Antibody recognition of a deazaflavin-dependent oxidoreductase

The target was a nitroreductase family deazaflavin-dependent oxidoreductase from Anaerolineae, and the binder was an antibody Fv.

Target sequence: MEDRSEIPFLYLTTTGWKSGQPHQIEIWFTALEDCFYIIAERGEKTHWVQNVRRQPAITFRVGEQMFKGTARMVEAEQEPQLHRQIQALSEAKYGWGDGLVVELKPKQKV

Starting design: VH: QVQLVQSGAEVKKPGSSVKVSCKASGGTYRGPTISWVRQAPGQGLEWMGGIIMSSGTANYAQKFQGRVTITADESTSTAYMELSSLRSEDTAVYYCARKNAEYDPDDDDDDSELVIWGQGTTVTVSS VL: QSALTQPASVSASPGQSITISCTGTSSDVRILEYLSWYQQHPGKAPKLLIFDASIRPSGVSHRFSGSKSGNTASLTISGLQAEDEADYYCSSYLSVNRAVFGTGTKVTVL

This is the structural model for those sequences.
């Protein structure tokens, strides 16, 4: 349930690989169809990317709505059209779209 | 580790303009935003405007619309704020603040802080 | 004047708890949606204490907590210490490159 204006930030909670503790981040995002997309500028080196690879079950918030869902990487070689489309959406919204694309697929509203 | 270094203090006459620079050094995040925030002596923080570094898209507080111009040079990681038609009430400390496109509290090897501030630039407007 | 109003001052003795309010004065329903709190000591740049109304960035003492209800956000400082004597500002993002500051609160430790 999105408001009339663009929502600037998404808040992602991952499970820390070693600690098991919740790991909360704020990040730029885009939406396409039923999914949300975030981009890691530093790619595989960021801690939240590493957490997602080990535990893809995540919780995230967009506006006032919380979701439980799963994260997956969107590889340019495997899904070139989707990857290009997400980068273009991020370029339009923020003027930037270069990095590792991660899809957040909601499974249920919380 | 990212630091924001602002240009030095300035003394200006009424009716003139001032241009303050804010250069980020260290760090590797692209696509951050830079805000300009001022604080007159004994007063609160006042947001003036902000810019997306990668696109150059700026927004301004209505109070400053028409007198402030914020620009960016992404290639040098520098933002600029120019305030024209200066008057005595523009005497203040001018801060830049950078907000990253993402924040990860466990990322300790780079500019992981969500918001960092420059040291401030004192602008004094006096006749 | 400002879209976010705070009390001008609050004081208490060491060890006590204080709460600083931040109340939206705009019809924009999003005014408190992306709310942050800053601490500023004299002659220093502000320091981020809380983002998204209640999340502490790393390195910020657990004595600081934030919450939001209705049109009011609150910053609570528990176990007040001398170094907590400073000015405190709420701030909200209206878009990725637009923000507003609250009127500011001076905290005095008696």
């Amino acid at each position: 349930m999105e408001d009339r204006s663009e929502i600037p930030f998404l808040y992602l909670t991952t499970t820390g690989w070693k600690s098991g503790q919740p790991h909360q981040i704020e990040i730029w995002f885009t939406a396409l169809e039923d999914c949300f997309y975030i981009i890691a500028e530093r790619g595989e080196k960021t801690h939240w990317v590493q957490n997602v690879r080990r535990q893809p079950a995540i919780t995230f918030r967009v506006g006032e709505q919380m979701f439980k869902g799963t994260a997956r990487m969107v590889e340019a070689e495997q899904e070139p059209q989707l990857h290009r489309q997400i980068q273009a959406l991020s370029e339009a919204k923020y003027g930037w779209g270069d990095g590792l694309v991660v899809e957040l697929k909601p499974k249920q509203k919380v | 580790q990212v630091q924001l270094v602002q240009s030095g203090a300035e003394v200006k006459k009424p009716g003139s303009s001032v241009k303050v620079s804010c250069k980020a050094s260290g760090g590797t995040y692209r696509g951050p935003t830079i805000s300009w925030v001022r604080q007159a002596p004994g007063q609160g923080l006042e947001w003036m405007g902000g810019i997306i570094m990668s696109s150059g898209t700026a927004n301004y507080a209505q109070k400053f619309q028409g007198r402030v111009t914020i620009t960016a040079d992404e290639s040098t990681s520098t933002a600029y704020m120019e305030l024209s038609s200066l008057r005595s009430e523009d005497t203040a400390v001018y801060y830049c603040a950078r907000k990253n496109a993402e924040y990860d509290p466990d990322d300790d090897d780079d500019d992981s802080e969500l918001v960092i501030w420059g040291q401030g630039t004192t602008v004094t407007v006096s006749s | 004047q400002s879209a976010l109003t705070q009390p001008a001052s609050v004081s208490a003795s060491p060890g006590q708890s204080i709460t600083i309010s931040c109340t939206g004065t705009s019809s924009d329903v999003r005014i408190l949606e992306y709310l942050s709190w800053y601490q500023q000591h004299p002659g220093k740049a502000p320091k981020l204490l809380i983002f998204d109304a209640s999340i502490r960035p790393s390195g910020v003492s657990h004595r600081f907590s934030g919450s939001k209800s209705g049109n009011t956000a609150s910053l609570t400082i528990s176990g007040l210490q001398a170094e907590d004597e400073a000015d405190y500002y709420c701030s909200s993002y209206l878009s990725v490159n637009r923000a507003v500051f609250g009127t500011g609160t001076k905290v005095t430790v008696l």

The site combined an exposed strand around E26, the aromatic side chains of F9, Y11, W28 and Y94, and a polar region containing E41, R42 and H47. Target residues carry no prefix, while H: and L: mark the binder's heavy and light chains, numbered sequentially rather than by an antibody scheme. All structures and binding outcomes here were predicted, not measured. Each step edited the running best, initially the starting design, and only improvements were carried forward.

Step 1. The edit L:V96F enlarged a CDR-L3 valine that rested against W28 and Y94. With this edit included, the binder was predicted to fall far short of the running best. No reliable complex emerged, so the cause could only be inferred: a phenyl ring may have been too large for the space beside the two aromatics.

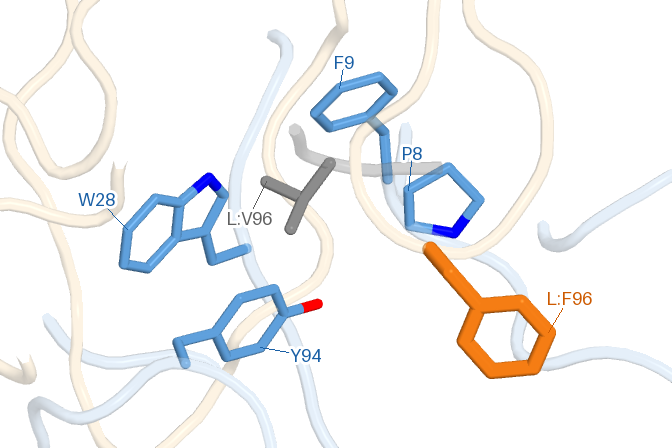
L:V96F overlaid on the earlier pose near P8, F9, W28 and Y94, with the old side chain gray, the new one orange and target residues blue. Each close-up shows one of several predicted models, with close polar atoms joined by dashes; the text counts only contacts that most of the models share.

Step 2. H:I52Y replaced a CDR-H2 isoleucine touching Y94, while L:V96T put a hydroxyl where valine met W28 and Y94. The predicted change in binding was a large decrease, and the binder could not be placed with confidence. Added bulk or added polarity could each have disturbed the nonpolar contacts around Y94.

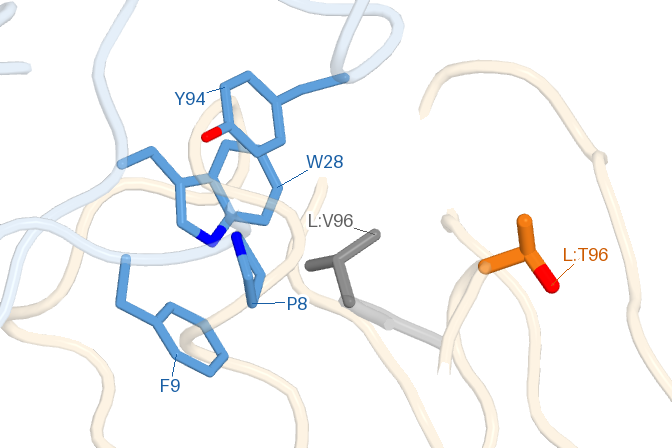
L:V96T overlaid on the earlier pose near P8, F9, W28 and Y94.

Step 3. H:R30H changed a CDR-H1 arginine that lay against E41 and bonded to it through the binder's backbone. The model expected binding to hold, and the edit was set aside. Histidine still touched E41 and formed a hydrogen bond with it, suggesting that arginine's charge mattered little in this setting.

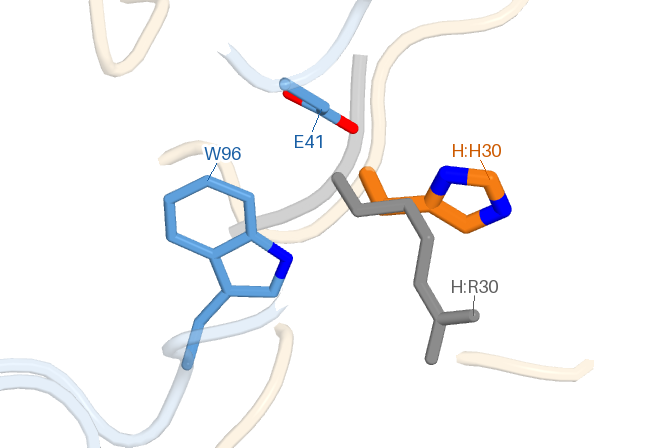
H:R30H beside E41 and W96.

Step 4. H:D107V removed a CDR-H3 aspartate that formed a salt bridge with R42, and L:R30W replaced a CDR-L1 arginine with no consistent target contact. Modelling suggested much poorer binding and gave no dependable pose. Loss of the charge pair was a plausible cause, although the bulky tryptophan could also have interfered.

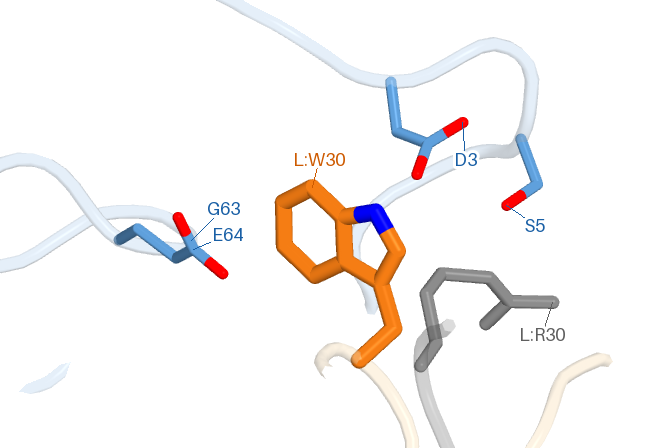
L:R30W overlaid on the earlier pose near D3, S5, G63 and E64.

Step 5. H:S54P replaced a CDR-H2 serine that hydrogen-bonded to the backbone of Y94 and G95. The edit was likely a major setback, and the predicted complex was uncertain. Proline has no hydroxyl and restricts the backbone, so it may have both removed those bonds and distorted the loop.

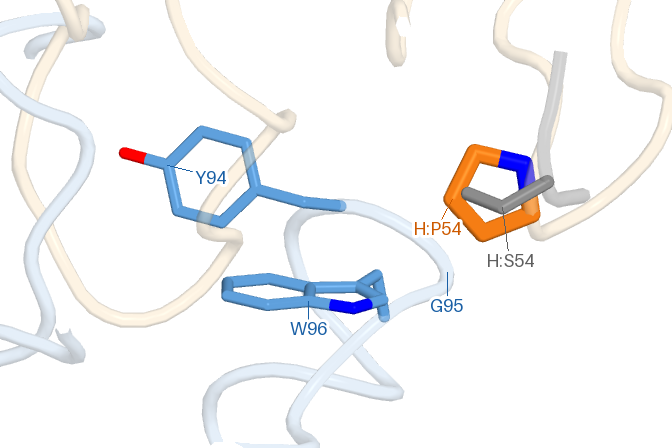
H:S54P overlaid on the earlier pose near Y94, G95 and W96.

Step 6. H:D106Y changed a CDR-H3 aspartate that touched and hydrogen-bonded to both H23 and H47. With tyrosine in place, the binder was predicted to outbind the running best, and the edit was kept. The ring lay against H23, while H:D107 gained contact with H47 and H:S54 with G95. Several hydrogen bonds disappeared, as did the contact of H:Y29 with R42. Aromatic packing on histidine, together with the shifts elsewhere, may have outweighed these losses.

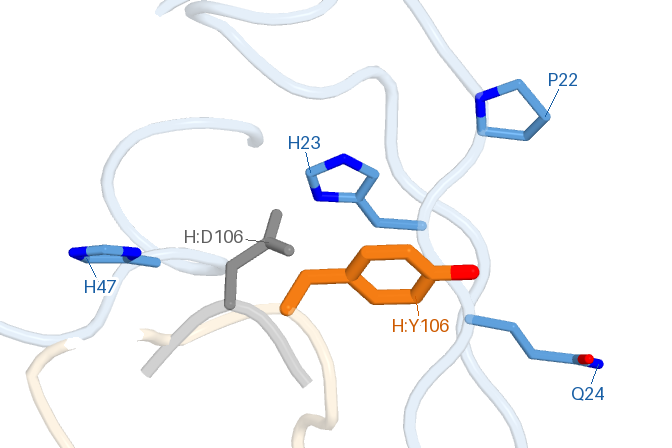
H:D106Y beside P22, H23, Q24 and H47.

Step 7. H:Y106R and L:Y93I replaced tyrosines lying against H23 and F9, respectively. The computed change in binding was a decrease. Both new residues kept those partners, but H:D107 lost its hold on H47, while H:D109 gained a salt bridge with R42 and L:Y34 made new contacts with I7 and F9. Flat rings may have suited the two aromatic partners better, though neither edit was tested alone.

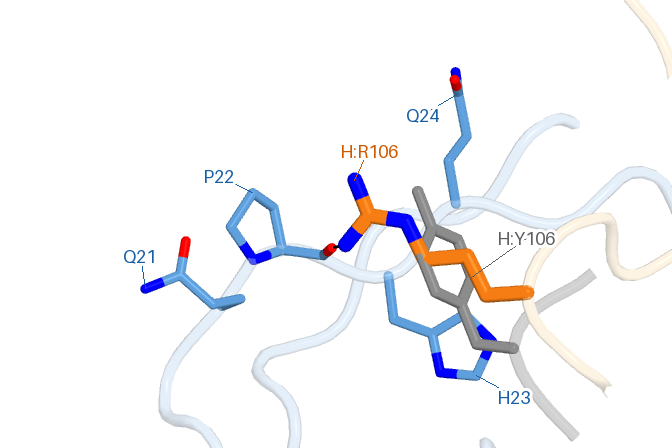
H:Y106R beside Q21, P22, H23 and Q24.

Step 8. H:Y103F removed the hydroxyl from a CDR-H3 residue whose backbone paired with that of E26, and H:Y106K replaced the ring against H23. The model expected binding to fall sharply and found no convincing pose. Phenylalanine could in principle have preserved the backbone bond, which made lysine the likelier, but unproven, cause.

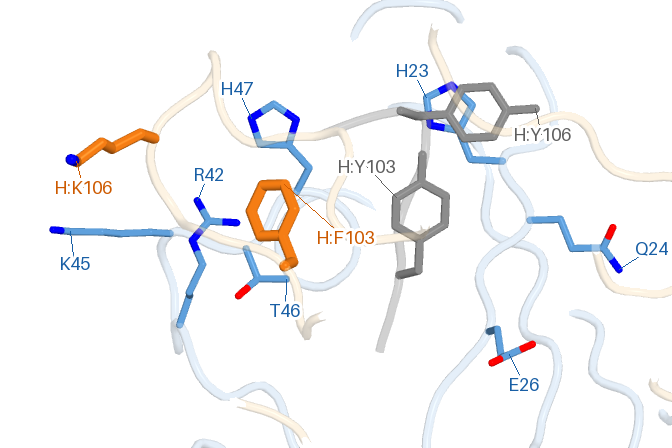
H:Y106K and H:Y103F overlaid on the earlier pose near H23, Q24, E26, R42 and H47.

Step 9. H:S54T added a methyl group to the serine bonded to the G95 backbone, while H:Y106D returned the tyrosine against H23 to aspartate. The calculation suggested far poorer binding, with no trustworthy placement. Reversing the earlier gain probably contributed, but this pair could not reveal the effect of threonine.

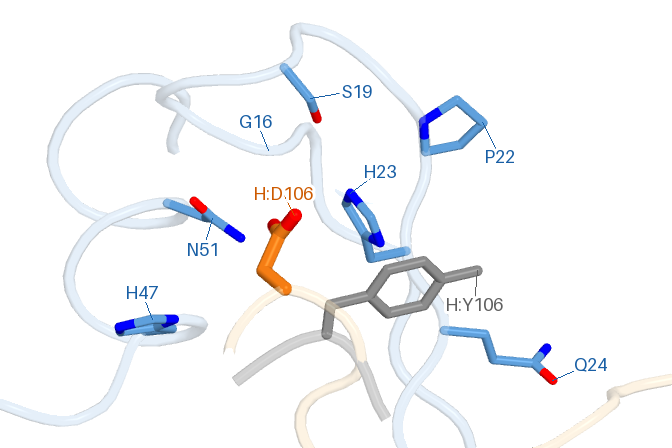
H:Y106D beside P22, H23, Q24 and H47.

Step 10. H:Y29I replaced a CDR-H1 tyrosine that, in the running best, leaned on W96. By prediction, this was likely a severe setback. Isoleucine made no lasting target contact, and H:D107 lost its bond to the H47 backbone, although the light chain gained contacts with I7 and Y11. The shorter, branched side chain apparently lacked the reach or shape to support this part of the interface.

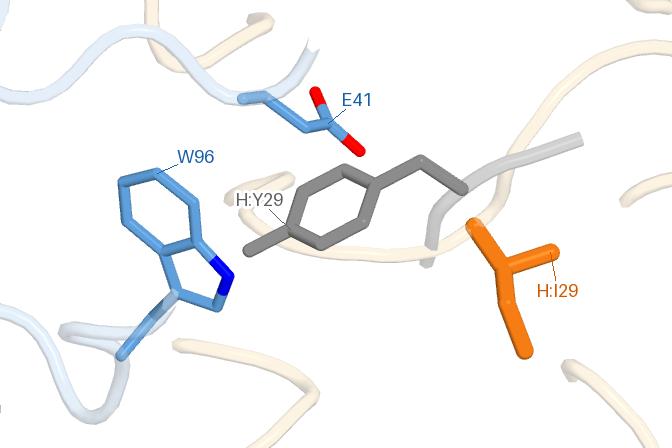
H:Y29I beside E41 and W96.

Step 11. H:I52S shortened the isoleucine against Y94, and L:D28I replaced a CDR-L1 aspartate that had no regular target partner. As long as both were included, the binder was expected to underperform the running best by a wide margin. Its pose was unresolved. Serine may have offered Y94 too little nonpolar surface, but the light-chain edit could also have unsettled its own loop.

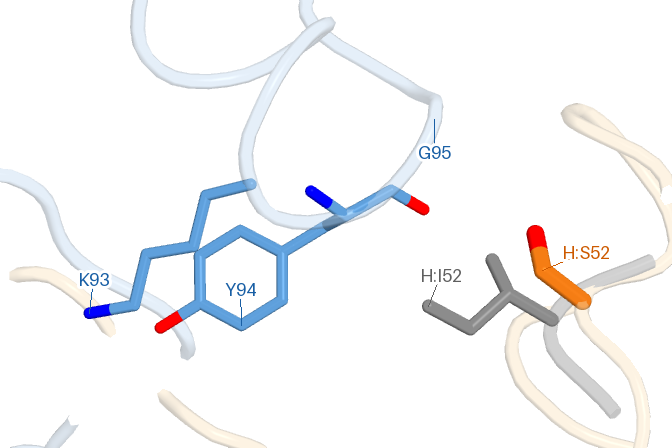
H:I52S overlaid on the earlier pose near K93, Y94 and G95.

Step 12. H:S54T, at the serine bonded to G95, was paired with L:E33N, at a CDR-L1 glutamate touching G63 and the similarly charged E64. The predicted change in binding was an increase, and both edits entered the running best. Threonine bonded to the Y94 backbone and fitted against G95 and W96, while the backbone of L:N33 bonded to R61. Relief of charge repulsion and extra packing with a retained hydroxyl were both plausible contributors. Threonine was evidently tolerated here, pointing toward the aspartate as the difficulty in step 9.

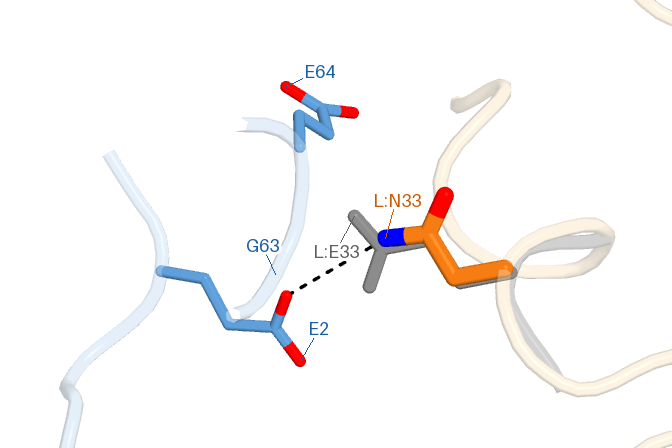
L:E33N beside E2, G63 and E64.

Step 13. H:Y29W enlarged a tyrosine that now only grazed E41, and H:Y103S removed the ring from the residue paired with the E26 backbone. The model expected binding to fall. Both contacts survived, but H:D107 and H:D109 lost hydrogen bonds to H47, and H:D110 left R42. Because these losses all lay in CDR-H3, H:Y103 may have helped shape that loop, although an effect of tryptophan could not be excluded.

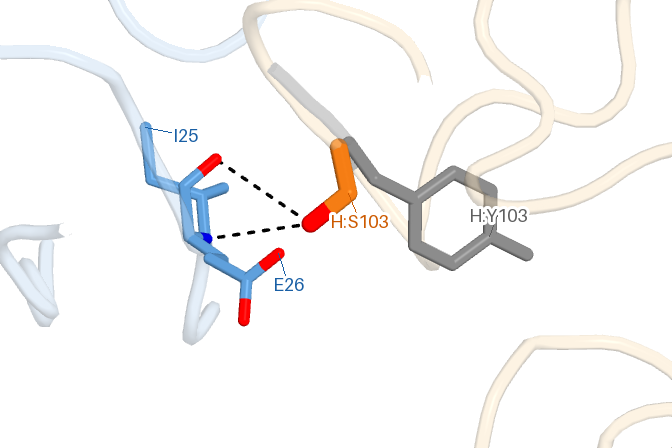
H:Y103S beside I25 and E26.

Step 14. L:R30Y replaced an arginine in marginal contact with E2 and E64. Modelling suggested essentially unchanged binding, so arginine stayed. Tyrosine made fuller contact with both glutamates, but a ring against these flexible, charged side chains presumably offered little net advantage.

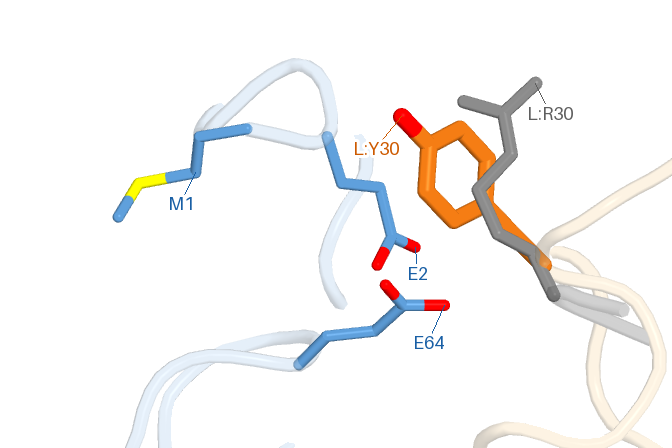
L:R30Y beside M1, E2 and E64.

Step 15. H:P32Y replaced a CDR-H1 proline with no persistent target contact. The prediction marked it as a likely improvement, and it was adopted. Tyrosine itself only brushed W28, but H:Y29 gained contact with R42, H:R30 formed a salt bridge with D98, and the H:G31 backbone bonded to E41. Some contacts of other loops with G95, H47 and R42 were lost. The benefit seemed indirect, perhaps because removing proline let CDR-H1 settle differently.

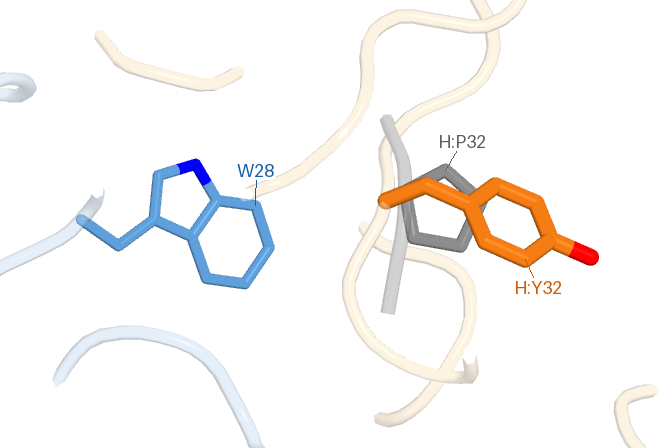
H:P32Y beside W28.

Step 16. L:R30Y was applied to the new running best, in which the arginine only skimmed E64. With this edit included, the binder was predicted to track the running best closely, and arginine again stayed. Tyrosine touched E2 and R4, and its backbone bonded to R4. Added contacts near the target's possibly mobile N-terminus appeared to be worth little.

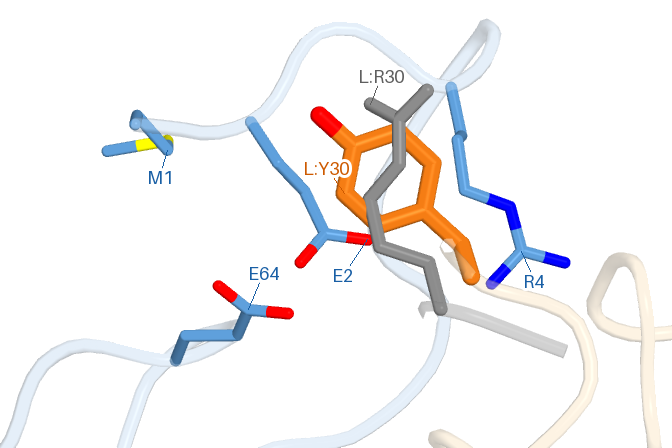
L:R30Y beside M1, E2, R4 and E64.

Step 17. H:G31R gave a side chain to the glycine whose backbone bonded to E41, and L:F51N replaced a framework phenylalanine lying against Y11 and E26. The computed change in binding was an increase, and both edits were kept. Arginine retained the backbone bond, added a salt bridge with E41, bonded to the I39 backbone and lay against W28 and W96. Asparagine exchanged the ring's contacts for a hydrogen bond to E26. Nearby, H:R30 lost D98 and met W96, while H:I52 reached W28. Arginine's length and charge seemed well suited to an acid flanked by tryptophans, as did an amide to E26, but the credit could not be divided.

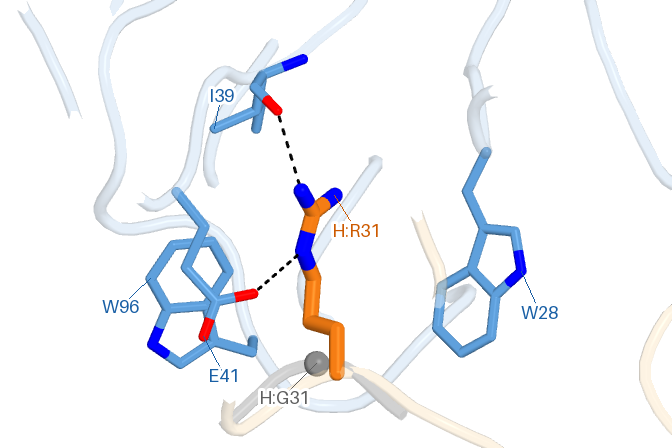
H:G31R beside W28, I39, E41 and W96.

The overall best design came from step 17 and carried H:G31R, H:P32Y, H:S54T, H:D106Y, L:E33N and L:F51N. It was predicted to bind far better than the starting design, with a confidently modelled interface.

Final design: VH: QVQLVQSGAEVKKPGSSVKVSCKASGGTYRRYTISWVRQAPGQGLEWMGGIIMTSGTANYAQKFQGRVTITADESTSTAYMELSSLRSEDTAVYYCARKNAEYDPYDDDDDSELVIWGQGTTVTVSS VL: QSALTQPASVSASPGQSITISCTGTSSDVRILNYLSWYQQHPGKAPKLLINDASIRPSGVSHRFSGSKSGNTASLTISGLQAEDEADYYCSSYLSVNRAVFGTGTKVTVL

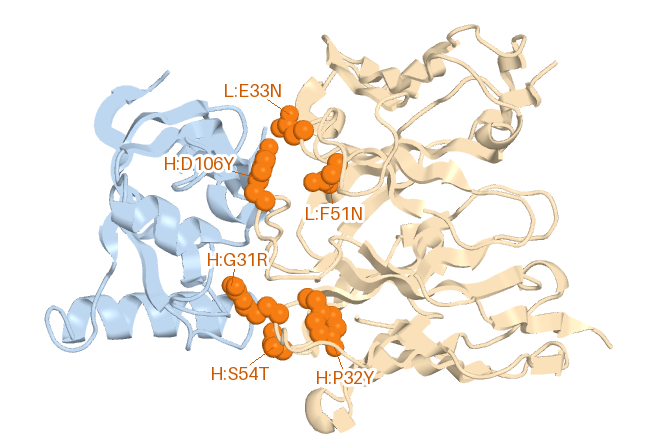
The final complex, with the target pale blue, the binder pale orange and side chains that differ from the start as orange spheres.

The predictions favored a binder that paired backbone with the target and covered its aromatic residues. H:A101 and H:Y103 bonded to the backbones of W28 and E26, while H:K99 and L:D52, neither of which was varied, formed salt bridges with E26 and R61. Medium-sized nonpolar residues at H:52 and L:96 met W28 and Y94, and the favored designs had tyrosines at H:29, H:103, H:106 and L:93. They also combined a small hydroxyl-bearing residue at H:54, arginine at H:31, tyrosine in place of proline at H:32, and neutral amides at L:33 and L:51, although several of these preferences rested on paired edits.

The predictions most clearly disfavored phenylalanine at L:96, proline at H:54 and isoleucine at H:29. Less directly, they argued against removing the aspartate at H:107 or keeping an acid beside E64. Extra contacts with the target's N-terminus brought no predicted gain in binding.